Fitting a nanobody to the helical face of an Hpt domain

A protein surface that mixes oily side chains with charged ones poses a chemical problem: a binder must cover the oily parts without leaving the charges stranded, away from both water and a partner. The target here, an Hpt domain protein from Bermanella, offers such a surface, mostly on helices. The structures and binding outcomes that follow all come from a model, and none is a measurement.

The target sequence is: MSSIDQHQMSELKEIMEDDFQDLIDTYLRDTERKLSDIQQALDAGDSQKVGELAHSLKGASANICALPLSELCATLERQGKSNDLQSSPQILQSIQTEYQSVKTALNQL

The starting nanobody is: QVQLQESGGGLVQPGGSLRLSCAASGTYFPIHFTGWYRQAPGKERELVASIIGRKFIKYAESVEGRFTISRDNVKNTLYLQMNSLKPEDTAMYYCRDDFWDSWGQGTQVTVSS

Backbone model:
């Protein structure tokens, strides 16, 4: 599965018209800040905050047609809500790797 | 983090009008994916009106022709003009930012004689 669904992205681009680049720029900026916040919450063992931040990133990533990233965020959200962070560092690493793929794809649009 | 604050609710007689506002504060309010929802007592939260980008506006059938959604990109504010209000419009009204899945606290609209 590609990092960005190109068909859905083309539809989003048509819907957004002149606002499309602002949406992309906003997503990239917010996501990088959110990933830093997730790392900090994980380092602090704050499972509720991990879940809340992951939930937010899951929704935003789905909205930008980044479904693999959204699915990884859903996994982290479940771990935070379950108060079970044992594998959360590994999931966050996968999220960061997938995000770089998404960022590259969005910058090529 | 975006924070959403609704205002403009209140008590009004049938046939009256209200204008709801949703002001965003903080950073990163992607007004391109926003809407108004409502929840009447004992019912599930339902979509009232949504706006996607500049052109795609949808209304619930029950409010079409009476309610108008709009936005002010300079003030970073979403509006809902509600005209010809009916008792069945009584509900808590919320704005929502779909980008980060954020909800406001809600503003009560009560339509009663």
């Amino acid at each position: 599965m590609s990092s960005i669904d190109q068909h859905q992205m083309s539809e989003l681009k048509e819907i957004m018209e002149d606002d499309f680049q602002d949406l992309i720029d906003t997503y990239l900026r917010d996501t990088e800040r959110k990933l830093s916040d997730i790392q900090q919450a994980l380092d602090a063992g704050d499972s509720q905050k991990v879940g809340e931040l992951a939930h937010s990133l899951k929704g935003a990533s789905a909205n930008i047609c980044a479904l693999p990233l959204s699915e990884l965020c859903a996994t982290l959200e479940r771990q935070g809500k379950s108060n079970d962070l044992q594998s959360s560092p590994q999931i966050l690493q996968s999220i960061q790797t997938e995000y770089q793929s998404v960022k590259t794809a969005l910058n090529q649009l | 983090q975006v924070q959403l604050q609704e205002s403009g609710g209140g008590l009004v007689q049938p046939g009256g009008s209200l204008r709801l506002s949703c002001a965003a504060s903080g950073t990163y309010f992607p007004i391109h994916f926003t809407g108004w929802y409502r929840q009447a007592p004992g019912k599930e939260r339902e979509l009232v009106a949504s706006i996607i980008g500049r052109k795609f506006i949808k209304y619930a059938e029950s409010v079409e022709g009476r309610f108008t959604i709009s936005r002010d990109n300079v003030k970073n504010t979403l509006y809902l003009q509600m005209n010809s209000l009916k008792p069945e419009d009584t509900a808590m009204y919320y704005c929502r930012d779909d980008f980060w899945d954020s909800w406001g606290q809600g503003t009560q609209v009560t339509v009663s004689s």

Numbering runs sequentially along each chain, without an antibody scheme. Replacements are always in the binder, whose three binding loops are CDR1, CDR2 and CDR3. Each design is built on the best so far, the current lead, and compared with it.

At the start, binder Thr27 in CDR1 grazes target Arg33, and its neighbour Tyr28 grazes target Thr26 and Arg29. Binder Arg54 in CDR2 forms a salt bridge with target Asp19, while Phe99 in CDR3 rests against target Leu23, Tyr27 and Ala60. Do T27V, Y28R, R54Q and F99G together strengthen predicted binding? No, it gets weaker, and the starting design remains the lead. The model cannot place the variant with confidence. Losing a ring from an oily patch is a plausible cause, but any of the four could contribute.

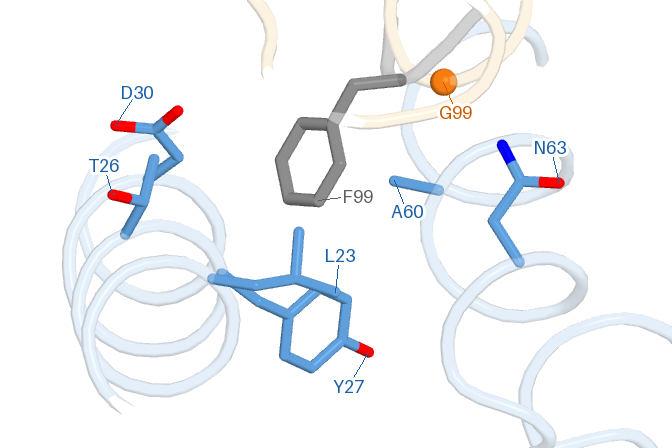
F99G, with the variant laid onto the earlier pose, shows the old side chain in gray, the new in orange, and target residues including Leu23, Tyr27 and Ala60 in blue. These views use one predicted model apiece and draw its polar contacts as dashes; a bond that most other predictions lack is treated as absent in the text.

The next design again alters binder Phe99, along with His32, which touches target Met16 and hydrogen-bonds to Asp19. It also changes binder Ile52, which brushes target Ile15, and Lys55, salt-bridged to target Glu17. What do H32W, I52L, K55Y and F99Y do to predicted binding? They weaken it and are dropped. With no reliable pose, the effects cannot be separated.

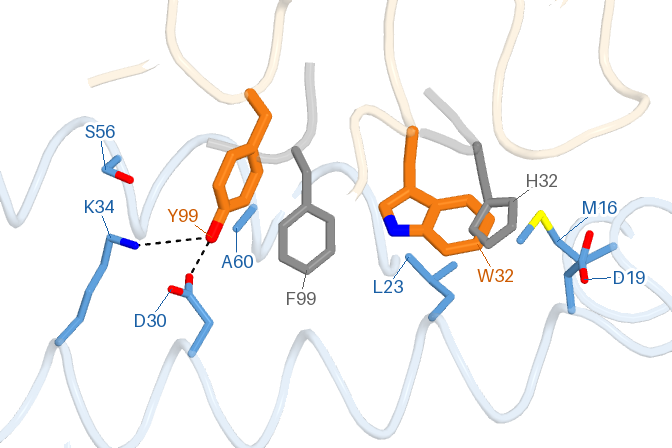
F99Y and H32W are shown with target Met16, Asp19, Leu23 and Ala60.

Should we expect a boost from T27D, Y28D, H32L and I52W, which replace three light contacts and the histidine bonded to target Asp19? No, expect little change, so the lead stays. Binder Asp27 pairs with target Arg33 but sits near the like-charged Asp30. Binder Leu32 meets target Asp22 and Leu23, while Asp28 and Trp52 find no lasting partner. Gains and losses may cancel.

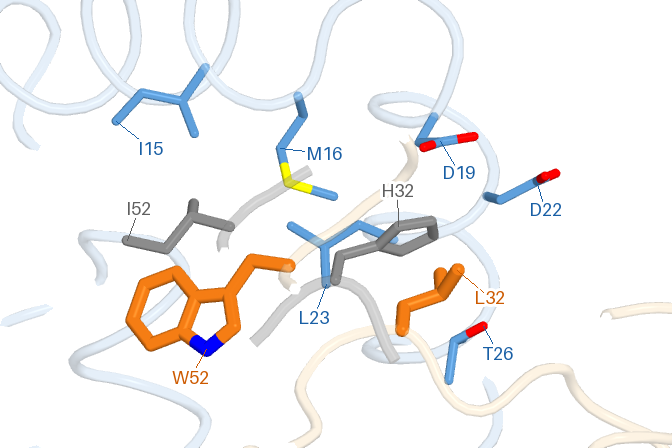
H32L and I52W are shown with target Ile15, Met16, Asp19, Asp22 and Leu23.

Now Y28D, H32W, T34M and R54P remove the tyrosine's light contacts and both the histidine's and the arginine's bonds to target Asp19; binder Thr34, in CDR1, has no regular contact to lose. Does this variant hold the target more tightly in the model? Seemingly yes, and it becomes the lead. Binder Trp32 spreads across target Met16, Asp22, Leu23 and Thr26, Pro54 meets Met16, and Asp28 pairs with Arg33. Binder Met34 makes no contact, but Phe29 gains target Thr26. Broader nonpolar coverage may outweigh the lost bonds, though no single replacement can claim the credit.

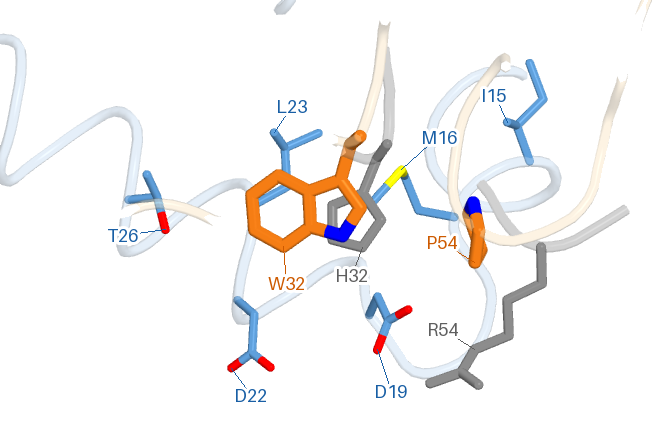
H32W and R54P are shown with target Met16, Asp19, Asp22, Leu23 and Thr26.

In CDR3, binder Trp100 lies against target Asp30 and Ala60. When choosing what to keep, should we expect W100Y to bind worse than the current lead? No, it should bind better, and it is kept. Tyr100 hydrogen-bonds to target Asp30 and touches Ser56 and Ala60. Elsewhere, binder Phe29 gains target Leu23, and binder Ile52 settles against Ile15. A smaller ring tipped with a hydroxyl probably suits this partly polar spot.

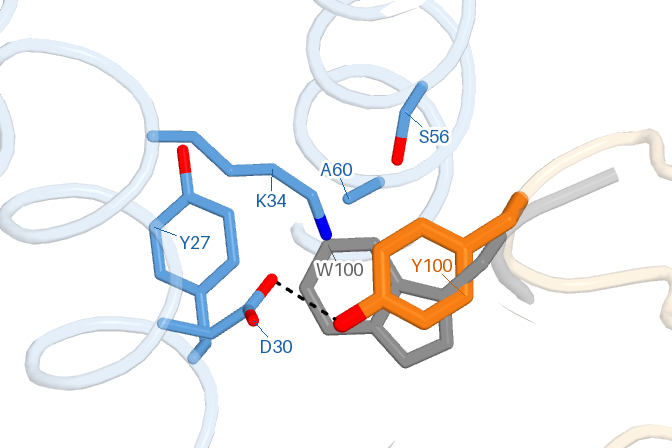
W100Y is shown with target Asp30, Ser56 and Ala60.

Binder Phe29 now covers target Leu23 and Thr26, Phe33 covers Leu12, Met16 and Leu23, and Pro54 touches Met16 and Glu17. Binder Asp98 has a backbone hydrogen bond with target Asn63. Which word fits predicted binding after F29W, F33M, P54S and D98N: stronger or weaker? Neither; it is about equal, and the lead is unchanged. Binder Trp29 touches target Thr26 and Asp30, Met33 moves to Asn63, Ser54 bonds to Asp19, and Asn98 keeps the backbone bond. The new contacts may offset the lost oily ones.

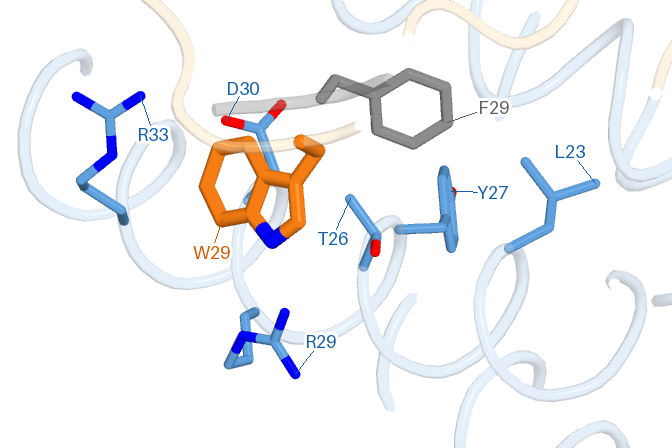
F29W is shown with target Leu23, Thr26 and Asp30.

Do F29I and Y100S, replacing the ring on target Leu23 and Thr26 and the ring bonded to target Asp30, strengthen predicted binding? No, it gets far weaker, and both are discarded. No dependable pose emerges. Serine keeps a hydroxyl but probably lacks tyrosine's reach, although the isoleucine may share the blame.

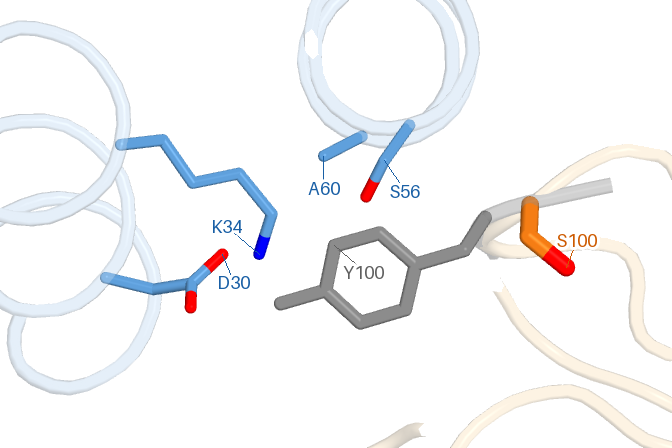
Y100S is shown with target Asp30, Lys34, Ser56 and Ala60.

Binder Pro54 sits against target Met16 and Glu17. What does P54Y alone do to predicted binding? It weakens it greatly, so proline stays. Tyr54 only skims target Asp19, and binder Phe33 loses target Met16. The bulky ring may keep this part of the binder from settling onto the methionine.

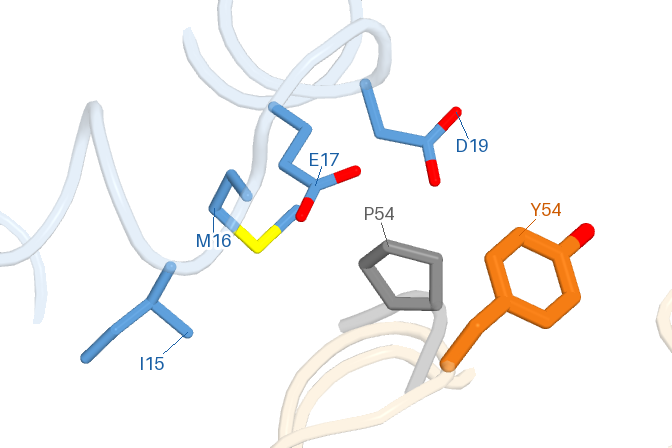
P54Y is shown with target Ile15, Met16, Glu17 and Asp19.

Should we expect a boost from P54R and D98P, changing that same proline and the aspartate linked to target Asn63? No, expect a steep decline; neither is kept. Binder Arg54 regains its salt bridge with target Asp19, and Pro98 preserves the backbone bond. Binder Tyr100 adds contact with target Asp30 but loses Ser56, while Phe29 loses Leu23 and Phe33 loses Met16. The salt bridge apparently cannot repay this disturbance, whichever replacement causes it.

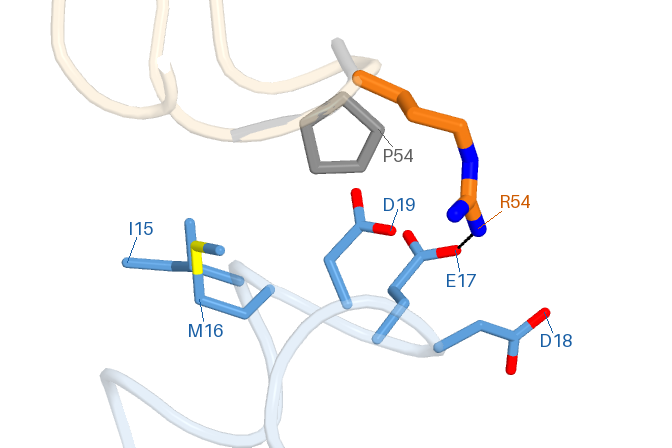
P54R is shown with target Met16, Glu17 and Asp19.

Binder Trp32 spans target Met16, Asp19, Asp22 and Leu23. Does the W32F variant hold on more tightly in the model? Seemingly not; its grip loosens, and tryptophan stays. Phe32 touches the same residues, but neighbouring Phe33 slips off target Leu12 and Met16 and meets Asn63. The larger ring may both cover more surface and help position its neighbour.

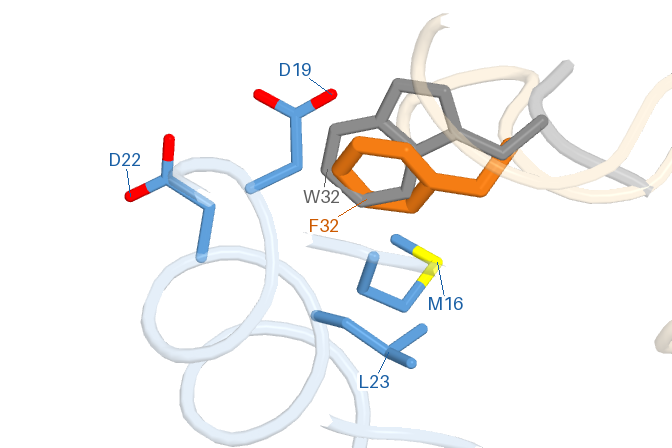
W32F is shown with target Met16, Asp19, Asp22 and Leu23.

Binder Phe99 nestles among target Leu23, Tyr27, Ala60 and Asn63, with backbone hydrogen bonds to the last two. Should F99S be expected to bind worse than the current lead? Yes, far worse, and it is set aside. The model finds no convincing arrangement. Serine could still make backbone bonds, so the likely loss is the ring that fills this largely nonpolar hollow.

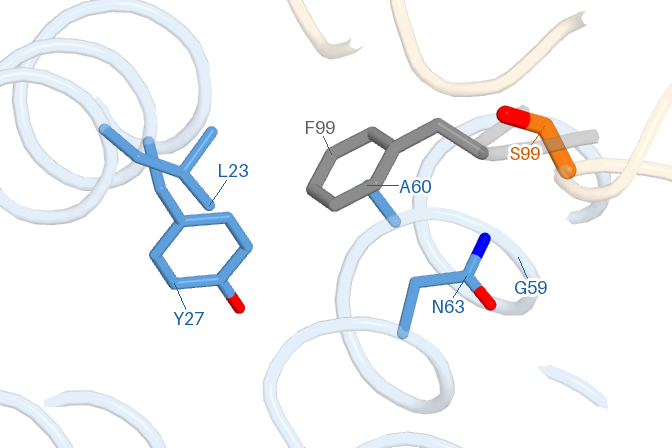
F99S is shown with target Leu23, Tyr27, Ala60 and Asn63.

In CDR2, binder Lys55 forms a salt bridge with target Glu17, and Phe56 just reaches target Ile15. Is predicted binding stronger or weaker with K55N and F56R? Stronger, making this the new lead. Asn55 hydrogen-bonds to Glu17, and Arg56 lies against Ile15, although binder Phe33 loses target Leu12 and Pro54 loses Glu17. Arginine's long stem may cover the isoleucine while its charge stays in water, but the two replacements are not separated.

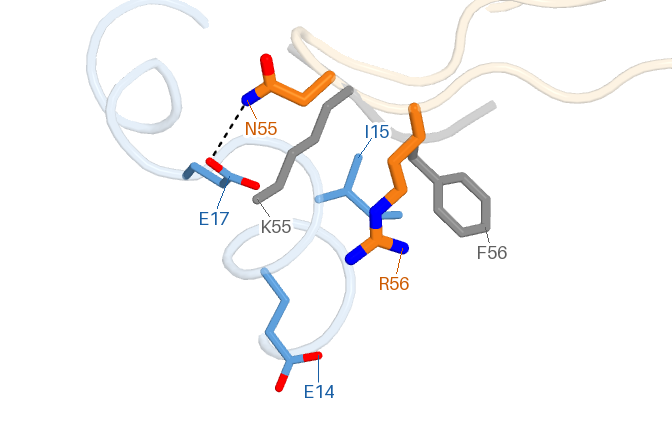
K55N and F56R are shown with target Glu14, Ile15 and Glu17.

Binder Trp32 here covers target Met16, Asp22 and Leu23, and Ile52 brushes target Ile15. Do W32K and I52L strengthen predicted binding? No, it gets much weaker, and the lead stands. Leu52 makes fuller contact with Ile15. Lys32 keeps Met16 and forms a salt bridge with target Asp19, but gives up Asp22 and Leu23. Together with the phenylalanine result, this suggests that broad coverage matters more here than charge pairing.

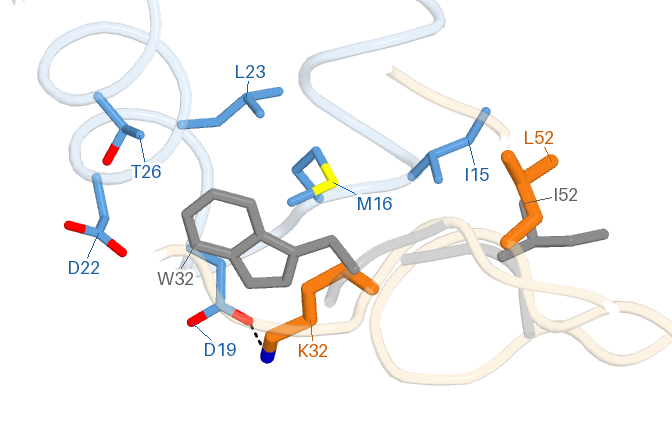
W32K and I52L are shown with target Ile15, Met16, Asp19, Asp22 and Leu23.

Binder Pro54 now touches target Met16 and Asp19, Arg56 touches Ile15, Asp98 bonds to Asn63, and Tyr100 bonds to Asp30. What do P54I, R56Y, D98N and Y100K do to predicted binding? They weaken it sharply, and none is retained. Without a trustworthy pose the cause is open, though earlier designs make positions 54 and 100 reasonable suspects.

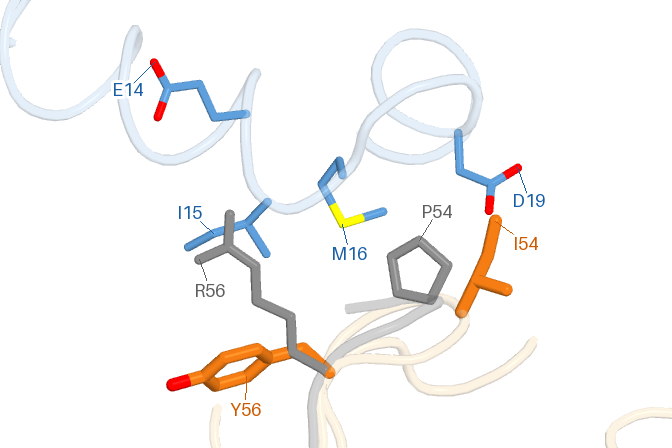
R56Y and P54I, with the variant laid onto the earlier pose, are shown with target Ile15, Met16 and Asp19.

Binder Thr27 still only grazes target Arg33. Should we expect T27I to boost binding? No, expect essentially no change; the lead keeps threonine. Ile27 has no persistent contact, suggesting that this position lies at the fringe of the interface.

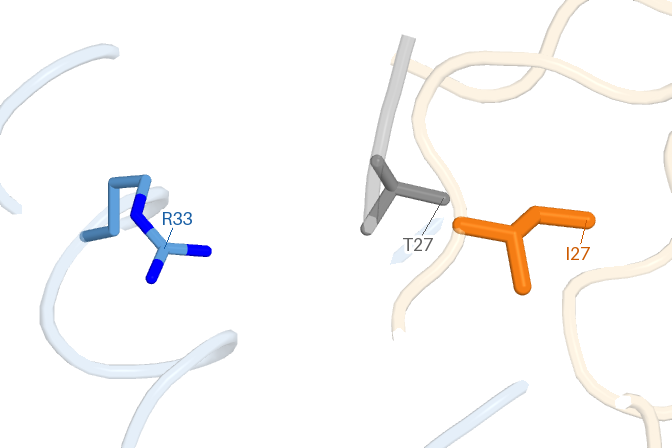
T27I is shown with target Arg33.

F29N replaces the ring on target Leu23 and Thr26, and P54Y the proline on target Met16 and Asp19. Does this variant grip more tightly in the model? Seemingly not; its hold loosens greatly, and it is passed over. Binder Asn29 keeps only Thr26, and Tyr54 contacts Asp19, with a backbone hydrogen bond, but leaves Met16. Binder Arg56 gains a bond to the backbone of target Ile15, while Asn55 loses Glu17. P54Y was damaging alone, so the asparagine's share is uncertain.

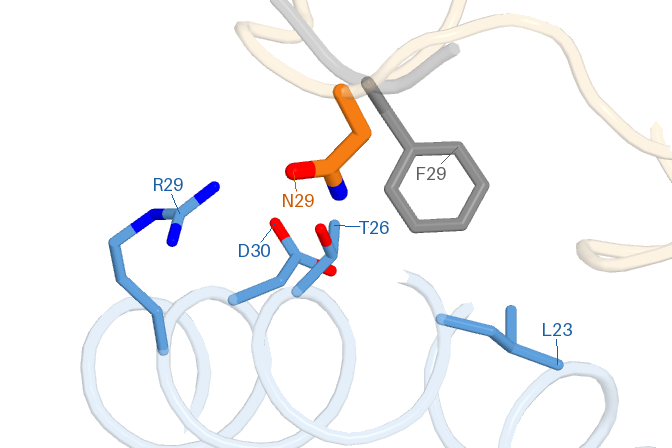
F29N is shown with target Leu23, Thr26, Arg29 and Asp30.

T27K changes the threonine near target Arg33, and R56G removes the side chain lying on target Ile15. Should this design be expected to bind worse than the current lead? No, it should bind better, and it takes over. Neither binder Lys27 nor Gly56 stays in touch with the target, so the contacts do not explain the gain.

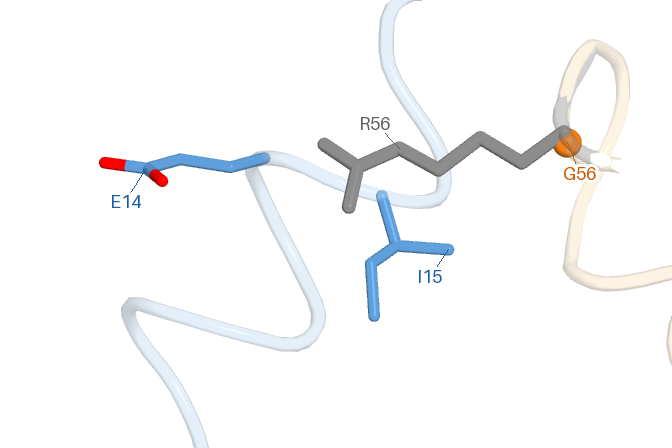
R56G is shown with target Glu14 and Ile15.

Binder Phe29 now touches target Thr26, while Gly56 has no regular partner. With F29Y and G56R, is predicted binding stronger or weaker? Stronger, and both are carried forward. Tyr29 keeps Thr26, and Arg56 restores contact with target Ile15. That contact may help, as may a more polar ring at position 29, but the previous design improved while losing this arginine, so its value is uncertain.

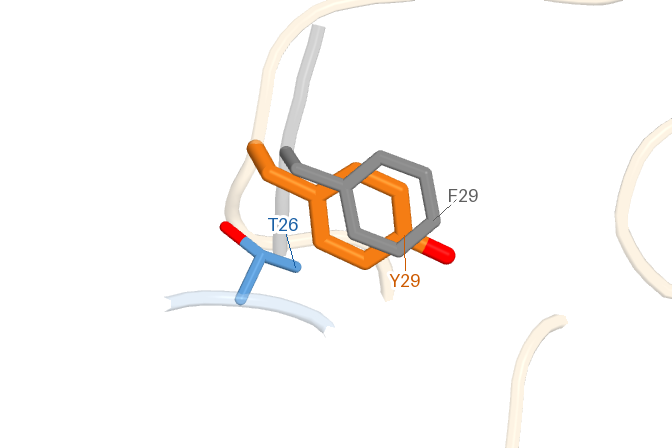
F29Y is shown with target Thr26.

This last lead is the best design overall, with a confidently modelled interface and far better predicted binding than the start. It carries T27K, Y28D, F29Y, H32W, T34M, R54P, K55N, F56R and W100Y.

Its sequence is: QVQLQESGGGLVQPGGSLRLSCAASGKDYPIWFMGWYRQAPGKERELVASIIGPNRIKYAESVEGRFTISRDNVKNTLYLQMNSLKPEDTAMYYCRDDFYDSWGQGTQVTVSS

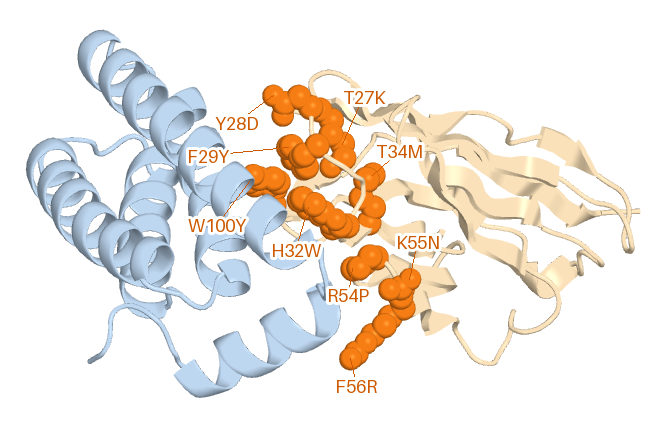
The whole final complex shows the target in pale blue, the binder in pale orange, and side chains that differ from the start as orange spheres.

For this target, the predictions favor aromatic coverage of the nonpolar surface. The clearest preferences in the binder are phenylalanine at 99, among target Leu23, Tyr27 and Ala60; tryptophan at 32, across target Met16, Asp19, Asp22 and Leu23; and tyrosine at 100, reaching target Asp30. Binder Phe33 completes the cover over target Ile15, Met16 and Leu23. Position 54 seems to want a compact residue beside target Met16, preferably proline, and position 29 probably a ring against target Thr26.

Polar contacts surround this core, although their separate worth is untested: binder Asp28 now pairs with target Arg29, Asn55 with Glu17, Asp98 with Asn63, and Asp101 with His55. Binder positions 27 and 56 appear more forgiving. The predictions argue against shrinking the rings at 32 and 99, putting serine or lysine at 100, placing a bulky residue at 54, or trading nonpolar coverage for a salt bridge to target Asp19.